# Mutating a minibinder against a group II intron maturase

The target is the group II intron reverse transcriptase/maturase of Clostridioides difficile, possibly just one domain of it.

Target sequence: MSIPFKDKIEKFLFSNGIVKQRSDNGKLEPIHRPQLLNRTDLEIVTIYNAELRGICNYYGLASNFNKLIYFNYLMEYSCLKTLAGKHRSKVSKIRAMYKDGTG

Starting binder: DEREEVADLLNEFIRLLMKLFVVNEEKLKHDDAPELLKLITKKDKAKVREKIEKVIEKADPDDPEEIIKAFAKILKEFFEKVLRKLE

This is the structural model for those sequences.
């Protein structure tokens, strides 16, 4: 990794394998985390929620709105991609599987 | 049921997004934020989630500003409707 970490959020995302930097434009791409693929779905989403809360508590919600919105997006998409990888499926199917039901 | 627990934890992403908006919206009084969040139904969350998902699927965006603007617009429109209901 040749990219300097400018802040704690970027360091967290790269260090934990949540994102990669795209070679064509340098932007962040959320990716699945291979290290979590052998865990249960409950463990995976619990880990992501604990990490999300930890970062949000560190920064405070009022002072970092844009950064935390984007962080939230990257975390959710990485979580869904990890679940999709575990299930050999795709994100849309995972969303449907866990959609709050109409009964 | 583990399915229900997983679904509830996945809902934390949308819940935090709504909280981020409420805390940062100047037109909302800070005292109203907890009560406002309680008025949001499960159906309301599902509607906002669908709009968020369409942004992600349609754009496949590499641009953080595009994602932030789209999410903020969705949340602004949603909470403007919620506030009108309190009138």
């Amino acid at each position: 990794m040749s990219i300097p970490f400018k802040d704690k959020i970027e360091k967290f995302l790269f260090s934990n394998g949540i994102v990669k930097q795209r070679s064509d434009n340098g932007k962040l791409e959320p990716i699945h985390r291979p290290q979590l693929l052998n865990r249960t779905d409950l463990e995976i989403v619990t880990i992501y929620n604990a990490e999300l809360r930890g970062i949000c508590n560190y920064y405070g919600l009022a002072s970092n709105f844009n950064k935390l919105i984007y962080f939230n997006y990257l975390m959710e998409y990485s979580c869904l991609k990890t679940l999709a990888g575990k299930h050999r499926s795709k994100v849309s199917k995972i969303r449907a599987m866990y959609k709050d039901g109409t009964g | 049921d583990e399915r229900e627990e997983v679904a509830d934890l996945l809902n934390e992403f949308i819940r935090l997004l709504m909280k981020l908006f409420v805390v940062n919206e100047e037109k909302l009084k800070h005292d109203d934020a907890p009560e406002l969040l309680k008025l949001i139904t499960k159906k309301d969350k599902a509607k906002v989630r669908e709009k968020i998902e369409k942004v992600i699927e349609k754009a496949d965006p590499d641009d953080p500003e595009e994602i932030i603007k789209a999410f903020a617009k969705i949340l602004k429109e949603f909470f403007e409707k919620v506030l009108r209901k309190l009138e």

Every structure and outcome here is a computer prediction, with nothing measured in a laboratory.

## Round 1

In the starting binder, the first reference, P64 of helix 4 rests on target Y70. What does the mutation P64L do?

The variant is predicted to bind far more weakly and is dropped. It cannot be placed reliably on the target; perhaps this helix start needs proline's compact, rigid ring.

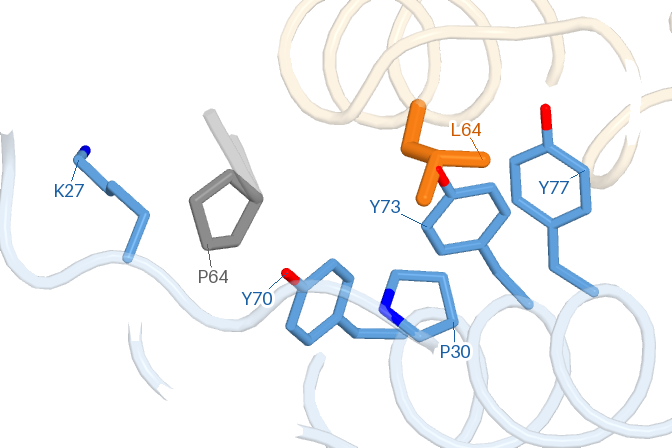
P64L, overlaid on the earlier pose near target K27, P30, Y70, Y73 and Y77, with the old side chain gray, the new orange and target residues blue. The close-ups each come from a single predicted structure, whose polar contacts are dashed; only those that persist from model to model count as bonds in the text.

## Round 2

In helix 1, V23 touches target L61 and A62, while N24 meets A62 and F65 and hydrogen-bonds to L61's backbone. Helix 3's R49 has no stable partner. How do V23Y, N24M and R49H fare?

Predicted binding is much weaker, so the reference stays. No dependable complex emerges. Methionine cannot replace asparagine's hydrogen bond, and tyrosine may crowd the patch.

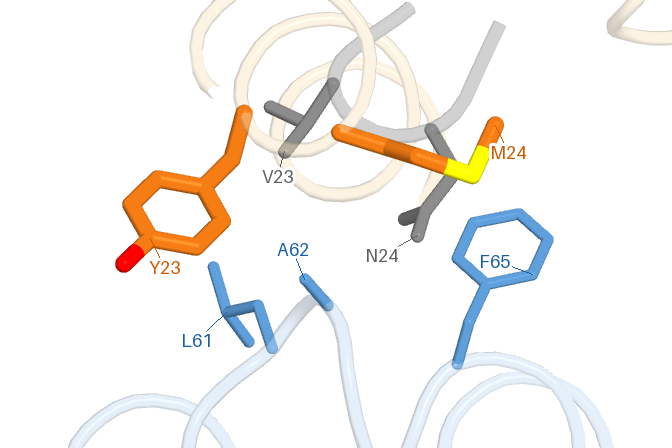
N24M and V23Y beside target L61, A62 and F65.

## Round 3

R3 in helix 1 lies against target Y98 and hydrogen-bonds to the M97 and K99 backbones; F71 in helix 4 covers target I69 and Y73. What follows from R3K with F71Y?

This pair is predicted to bind more tightly and becomes the reference. K3 keeps Y98 and the M97 bond, and Y71 keeps both partners. With no partner added, the contacts leave the gain unexplained.

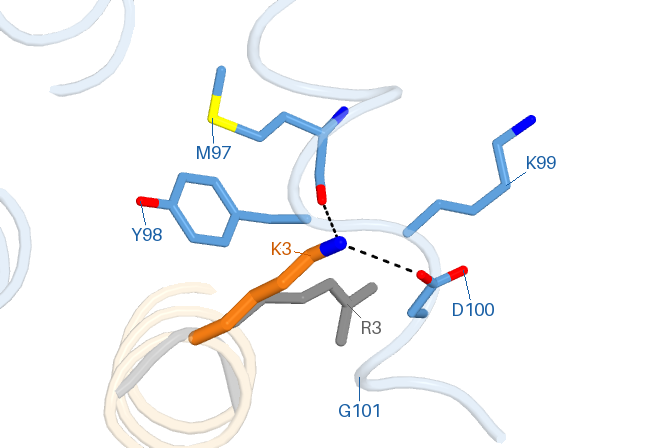
R3K alongside target residues M97 to G101.

## Round 4

Helix 1's A7 meets target Y98 and G101; in helix 4, P64 touches target Y70 and I67 touches Y73. What do A7L, P64V and I67V bring?

They bring far weaker predicted binding and are discarded. The binding arrangement is uncertain. Proline's removal is again a suspect, though the other mutations may contribute.

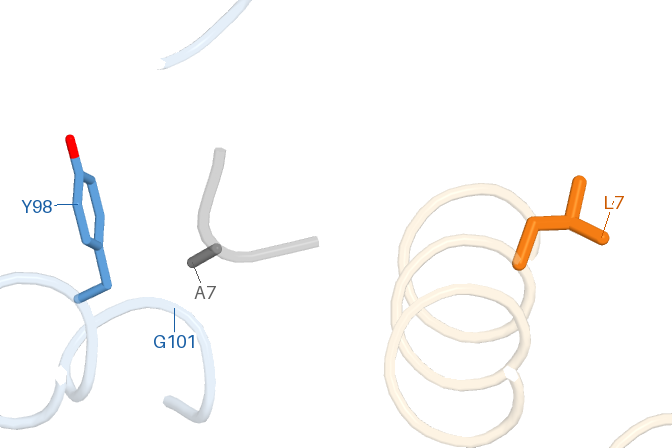
A7L, overlaid on the earlier pose, with target Y98 and G101.

## Round 5

Along helix 1, E2 touches target L42, K3 holds Y98 and the M97 backbone, and D8 grazes G101. How does the binder respond to E2A, K3L and D8N?

It is predicted to bind much more weakly, leaving the reference unchanged. The new contacts cannot be trusted, but leucine's inability to form a side-chain hydrogen bond may play a part.

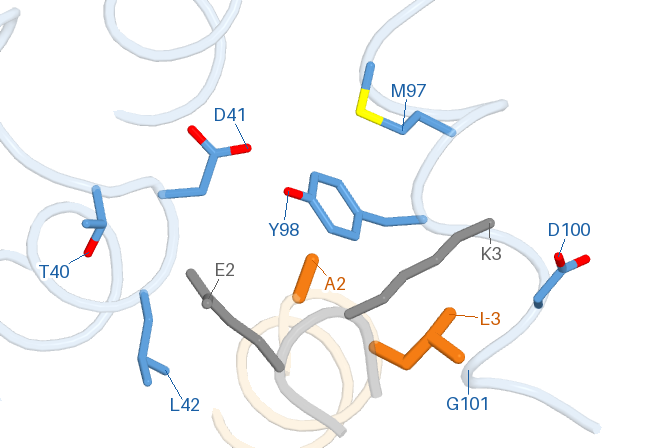
K3L and E2A, overlaid on the earlier pose, near target L42, M97 and Y98.

## Round 6

Also in helix 1, N11 skims target G101, while F13 nestles among L52, M75, E76 and C79, its backbone bonding to N72. What happens with N11Y and F13E?

Modelled binding weakens sharply, and neither mutation is kept. No reliable placement is found, probably because glutamate puts a charge into a largely hydrophobic pocket beside acidic E76.

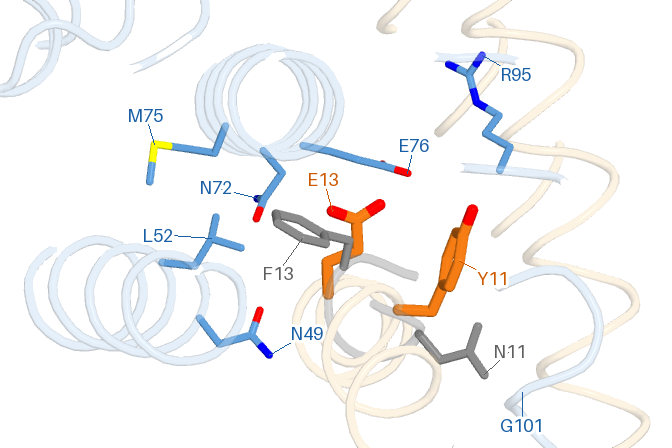
F13E and N11Y with target L52, N72, M75, E76 and G101.

## Round 7

E53 in helix 3 forms a salt bridge with target R95. What is the effect of E53H?

Tighter binding is predicted, making this the reference. H53 hydrogen-bonds to both target E76 and R95, while binder E50 and E57 gain salt bridges to R95. Binder P61's backbone bonds to target Y70, although K3 loses its M97 bond. Histidine plausibly suits a site between opposite charges, where glutamate could repel E76.

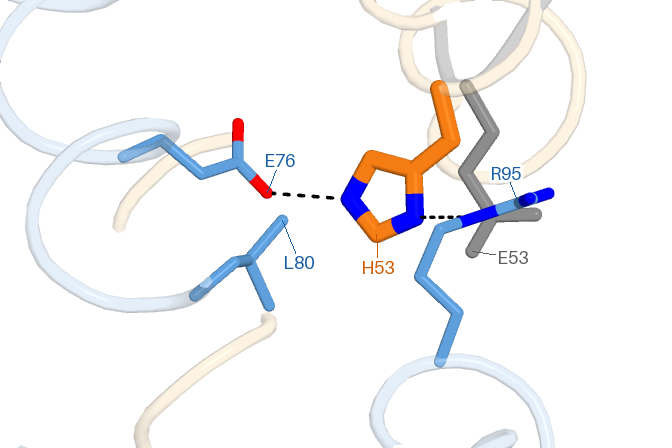
E53H among target E76, L80 and R95.

## Round 8

Helix 1's K3 now leans on target M97 and Y98. What does the reversal K3R change?

Predicted binding is about the same, so lysine stays. R3 touches only Y98, and binder P61 loses its bond to target Y70. Either basic residue seems acceptable, hinting that F71Y mattered more in round 3, albeit in a different background.

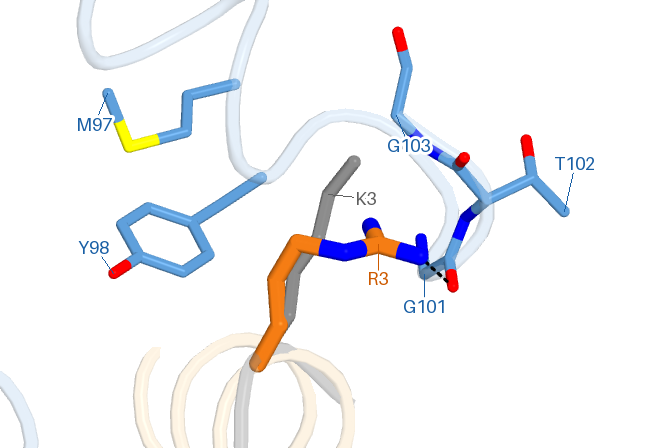
K3R near target M97, Y98 and G101 to G103.

## Round 9

Helix 1's R15 sits near the like-charged target R53. In helix 4, I68 contacts target N66, I69 and Y70, and Y71 contacts I69 and Y73. Where do R15L, I68E and Y71L lead?

The design is predicted to bind far more weakly and is set aside. The binder shifts: L15 has no lasting partner, E68 meets target N66 and K67, and L71 trades Y73 for Y70. A new charge and a missing ring probably spoil helix 4's hydrophobic fit.

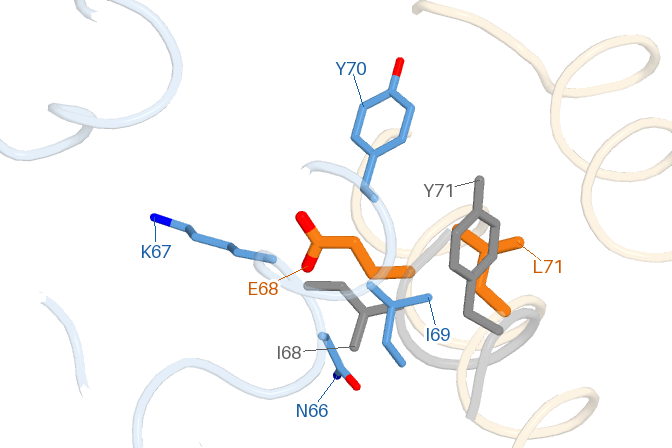
I68E and Y71L by target N66, K67, I69 and Y70, with the old binder overlaid on the new pose.

## Round 10

In helix 1, K3 touches target M97 and Y98, and V6 fits between D41, L42 and Y98. What comes of K3E plus V6A?

Much weaker binding is expected, and the reference holds. The complex is too uncertain to read. Alanine may leave a gap, and glutamate may be unwelcome near target D41 and D100.

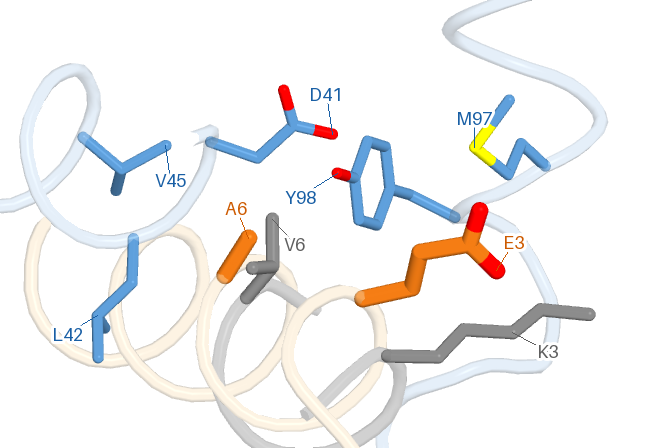
V6A and K3E facing target D41, L42, V45, M97 and Y98.

## Round 11

A7 (helix 1) brushes target Y98, I56 (helix 3) contacts Y73, E76 and Y77, and L75 (helix 4) just reaches I69. How do A7V, I56V and L75F compare with the reference?

The variant is predicted to bind more weakly and is not kept. V7 meets target Y98 and D100, but V56 loses E76 and F75 makes no consistent contact. Shortening position 56 may contribute, as may helix 1's lost contacts with target L61, A62 and I69.

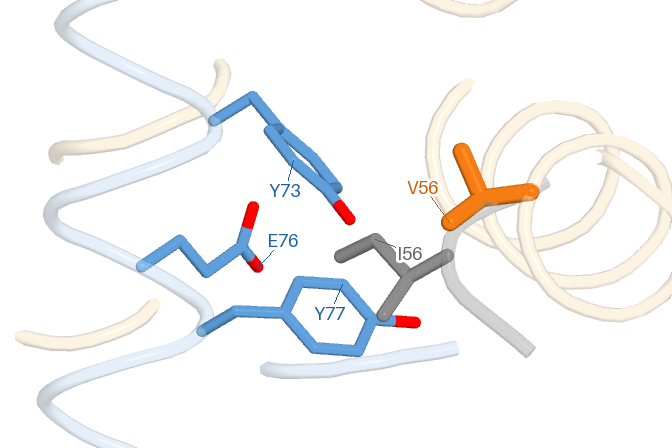
I56V against target Y73, E76 and Y77.

## Round 12

On helix 1, E2 touches target L42 and R15 remains near target R53. What do E2L and R15E do together?

They leave predicted binding essentially level and are not adopted. L2 only grazes L42, and E15 finds no stable partner, suggesting that both positions are peripheral.

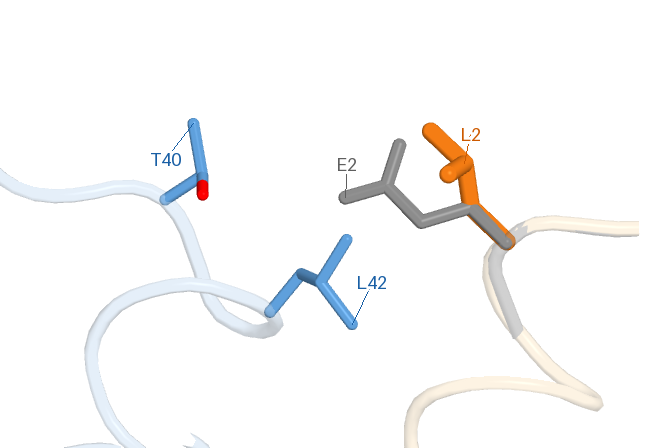
E2L next to target T40 and L42.

## Round 13

Helix 3's E57 makes a salt bridge with target R95. How does E57Q fare?

Binding is predicted to weaken, so glutamate stays. Q57 hardly reaches R95, and binder H53 loses its bond to target E76. Since glutamine is similar in size, the charge probably supports this polar network.

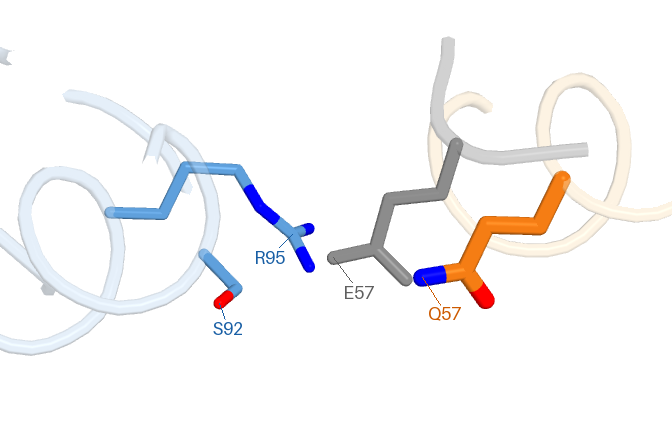
E57Q with target S92 and R95.

## Round 14

In helix 1, L9 touches target V45 and T46, its backbone bonding to N49, while N24 meets A62 and F65 and bonds to L61's backbone. Helix 4's A72 lacks a regular partner. What results from L9E, N24Q and A72K?

The trio is predicted to bind more tightly and becomes the reference. E9 keeps leucine's contacts, adding target L42 and a side-chain hydrogen bond to N49. K72 reaches target F65 and I69 and bonds to N66, whereas Q24 loses the L61 bond. Long side chains with polar tips may help by both packing and bonding, though no mutation is isolated.

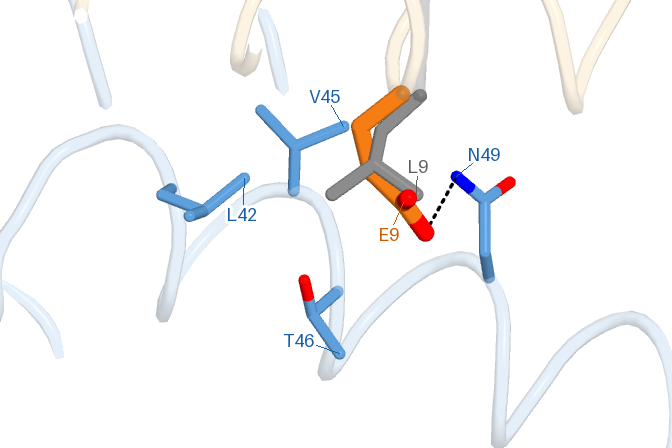
L9E beside target L42, V45, T46 and N49.

## Round 15

Early in helix 1, K3 contacts target Y98 and G103, E4 skims G101, and V6 meets D41, L42 and Y98. What about K3G, E4Y and V6Y?

Predicted binding is far weaker, and all are dropped. G3 and Y4 disengage; Y6 adds target V45, but binder F13 loses M75 and its N72 bond. The bulky ring may displace the helix, and glycine may loosen it.

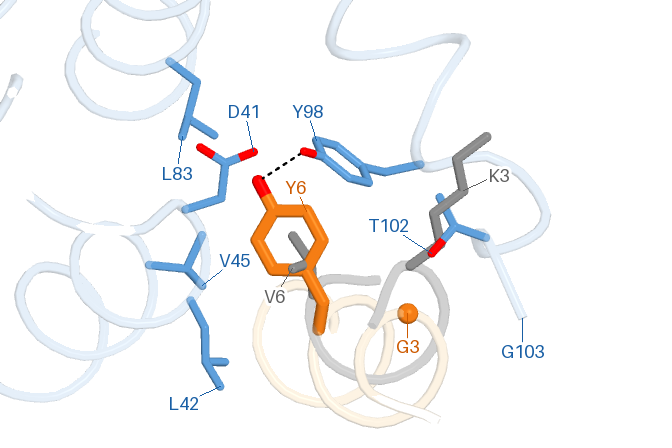
V6Y and K3G near target D41, L42, V45, Y98 and G103.

## Round 16

Helix 1's L20 sits among target L61, F65, L68 and I69. What does L20Y do?

Little changes in predicted binding, and leucine remains. Y20 keeps F65 and L68 and exchanges L61 and I69 for A62, so this patch apparently accepts either large side chain.

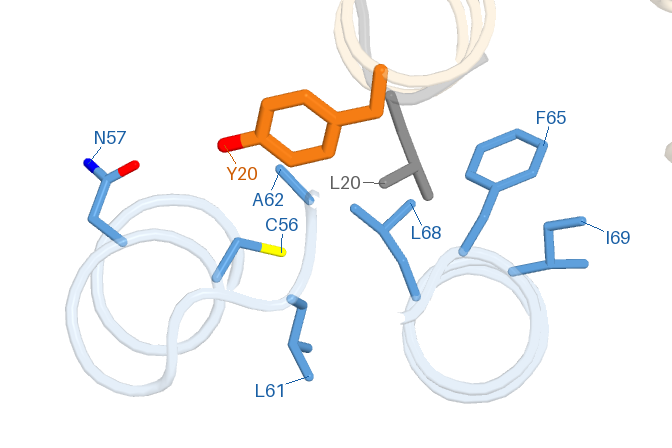
L20Y among target L61, A62, F65, L68 and I69.

## Round 17

On the same helix, A7 lightly contacts target Y98 and G101, and F21 rests on F65. How do A7R and F21Y turn out?

The pair is predicted to bind about as tightly as the reference, which stays. R7 lies against Y98, while Y21 eases away from F65; these small changes may cancel.

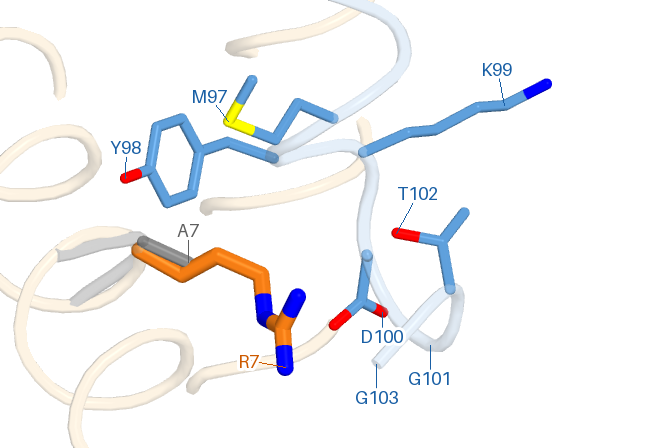
A7R along target residues M97 to G103.

## Round 18

Q24 (helix 1) touches target A62 and F65, E57 (helix 3) meets S92 and pairs with R95, and Y71 (helix 4) covers I69 and Y73. What follows Q24K, E57D and Y71K?

A steep fall in predicted binding rules the variant out. It has no trustworthy placement. Losing the ring at position 71, as in round 9, is one plausible cause.

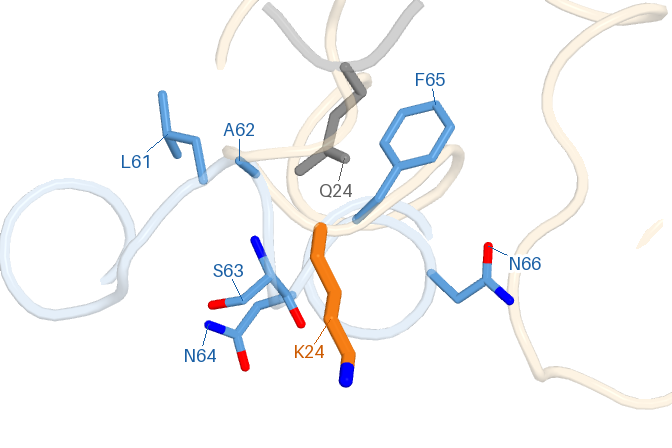
Q24K, overlaid on the earlier pose, by target residues L61 to N66.

## Round 19

Binder Q24 and E57 have those same partners, and helix 3's I56 spans target Y73, E76, Y77 and L80. What is the effect of Q24M, I56A and E57D?

This design is predicted to bind more weakly, so the reference stands. M24 retains only F65 and A56 only Y73, while D57 keeps the R95 salt bridge and bonds to Y77. Reduced packing is the likely cost.

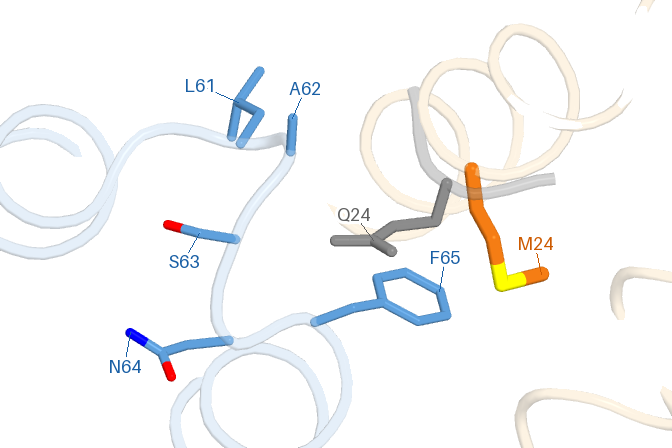
Q24M beside target residues L61 to F65.

## What the predictions favor

The best design comes from round 14. It carries R3K, L9E, N24Q, E53H, F71Y and A72K, and is predicted to bind far more tightly than the start.

Final binder: DEKEEVADELNEFIRLLMKLFVVQEEKLKHDDAPELLKLITKKDKAKVREKIHKVIEKADPDDPEEIIKAYKKILKEFFEKVLRKLE

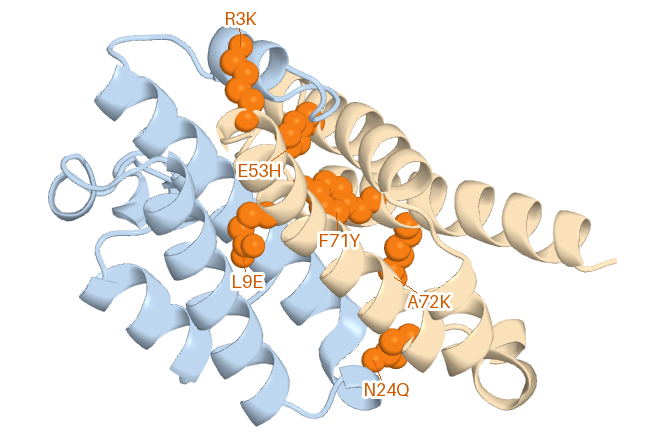
The final complex, with the target pale blue, the binder pale orange and side chains that differ from the start as orange spheres.

On binder helix 1, the predictions favor lysine or arginine at 3 and valine at 6 against target Y98, phenylalanine at 13 in the L52 and M75 pocket, and leucine or tyrosine at 20 against F65. On helix 4, they favor proline at 64, isoleucine at 68 and an aromatic ring at 71, covering target I69, Y70 and Y73.

On helix 3, single mutations support histidine at 53 and a negative charge at 57, facing target E76 and R95. Evidence for isoleucine at binder position 56, and for the hydrogen-bonding E9 and K72, comes only from combined mutations.

The predictions disfavor replacing binder P64 or neutralizing E57. With less certainty about individual blame, they also argue against acidic residues at 3, 13 or 68, a much smaller or larger residue at 6, a shorter one at 56, and losing the ring at 71.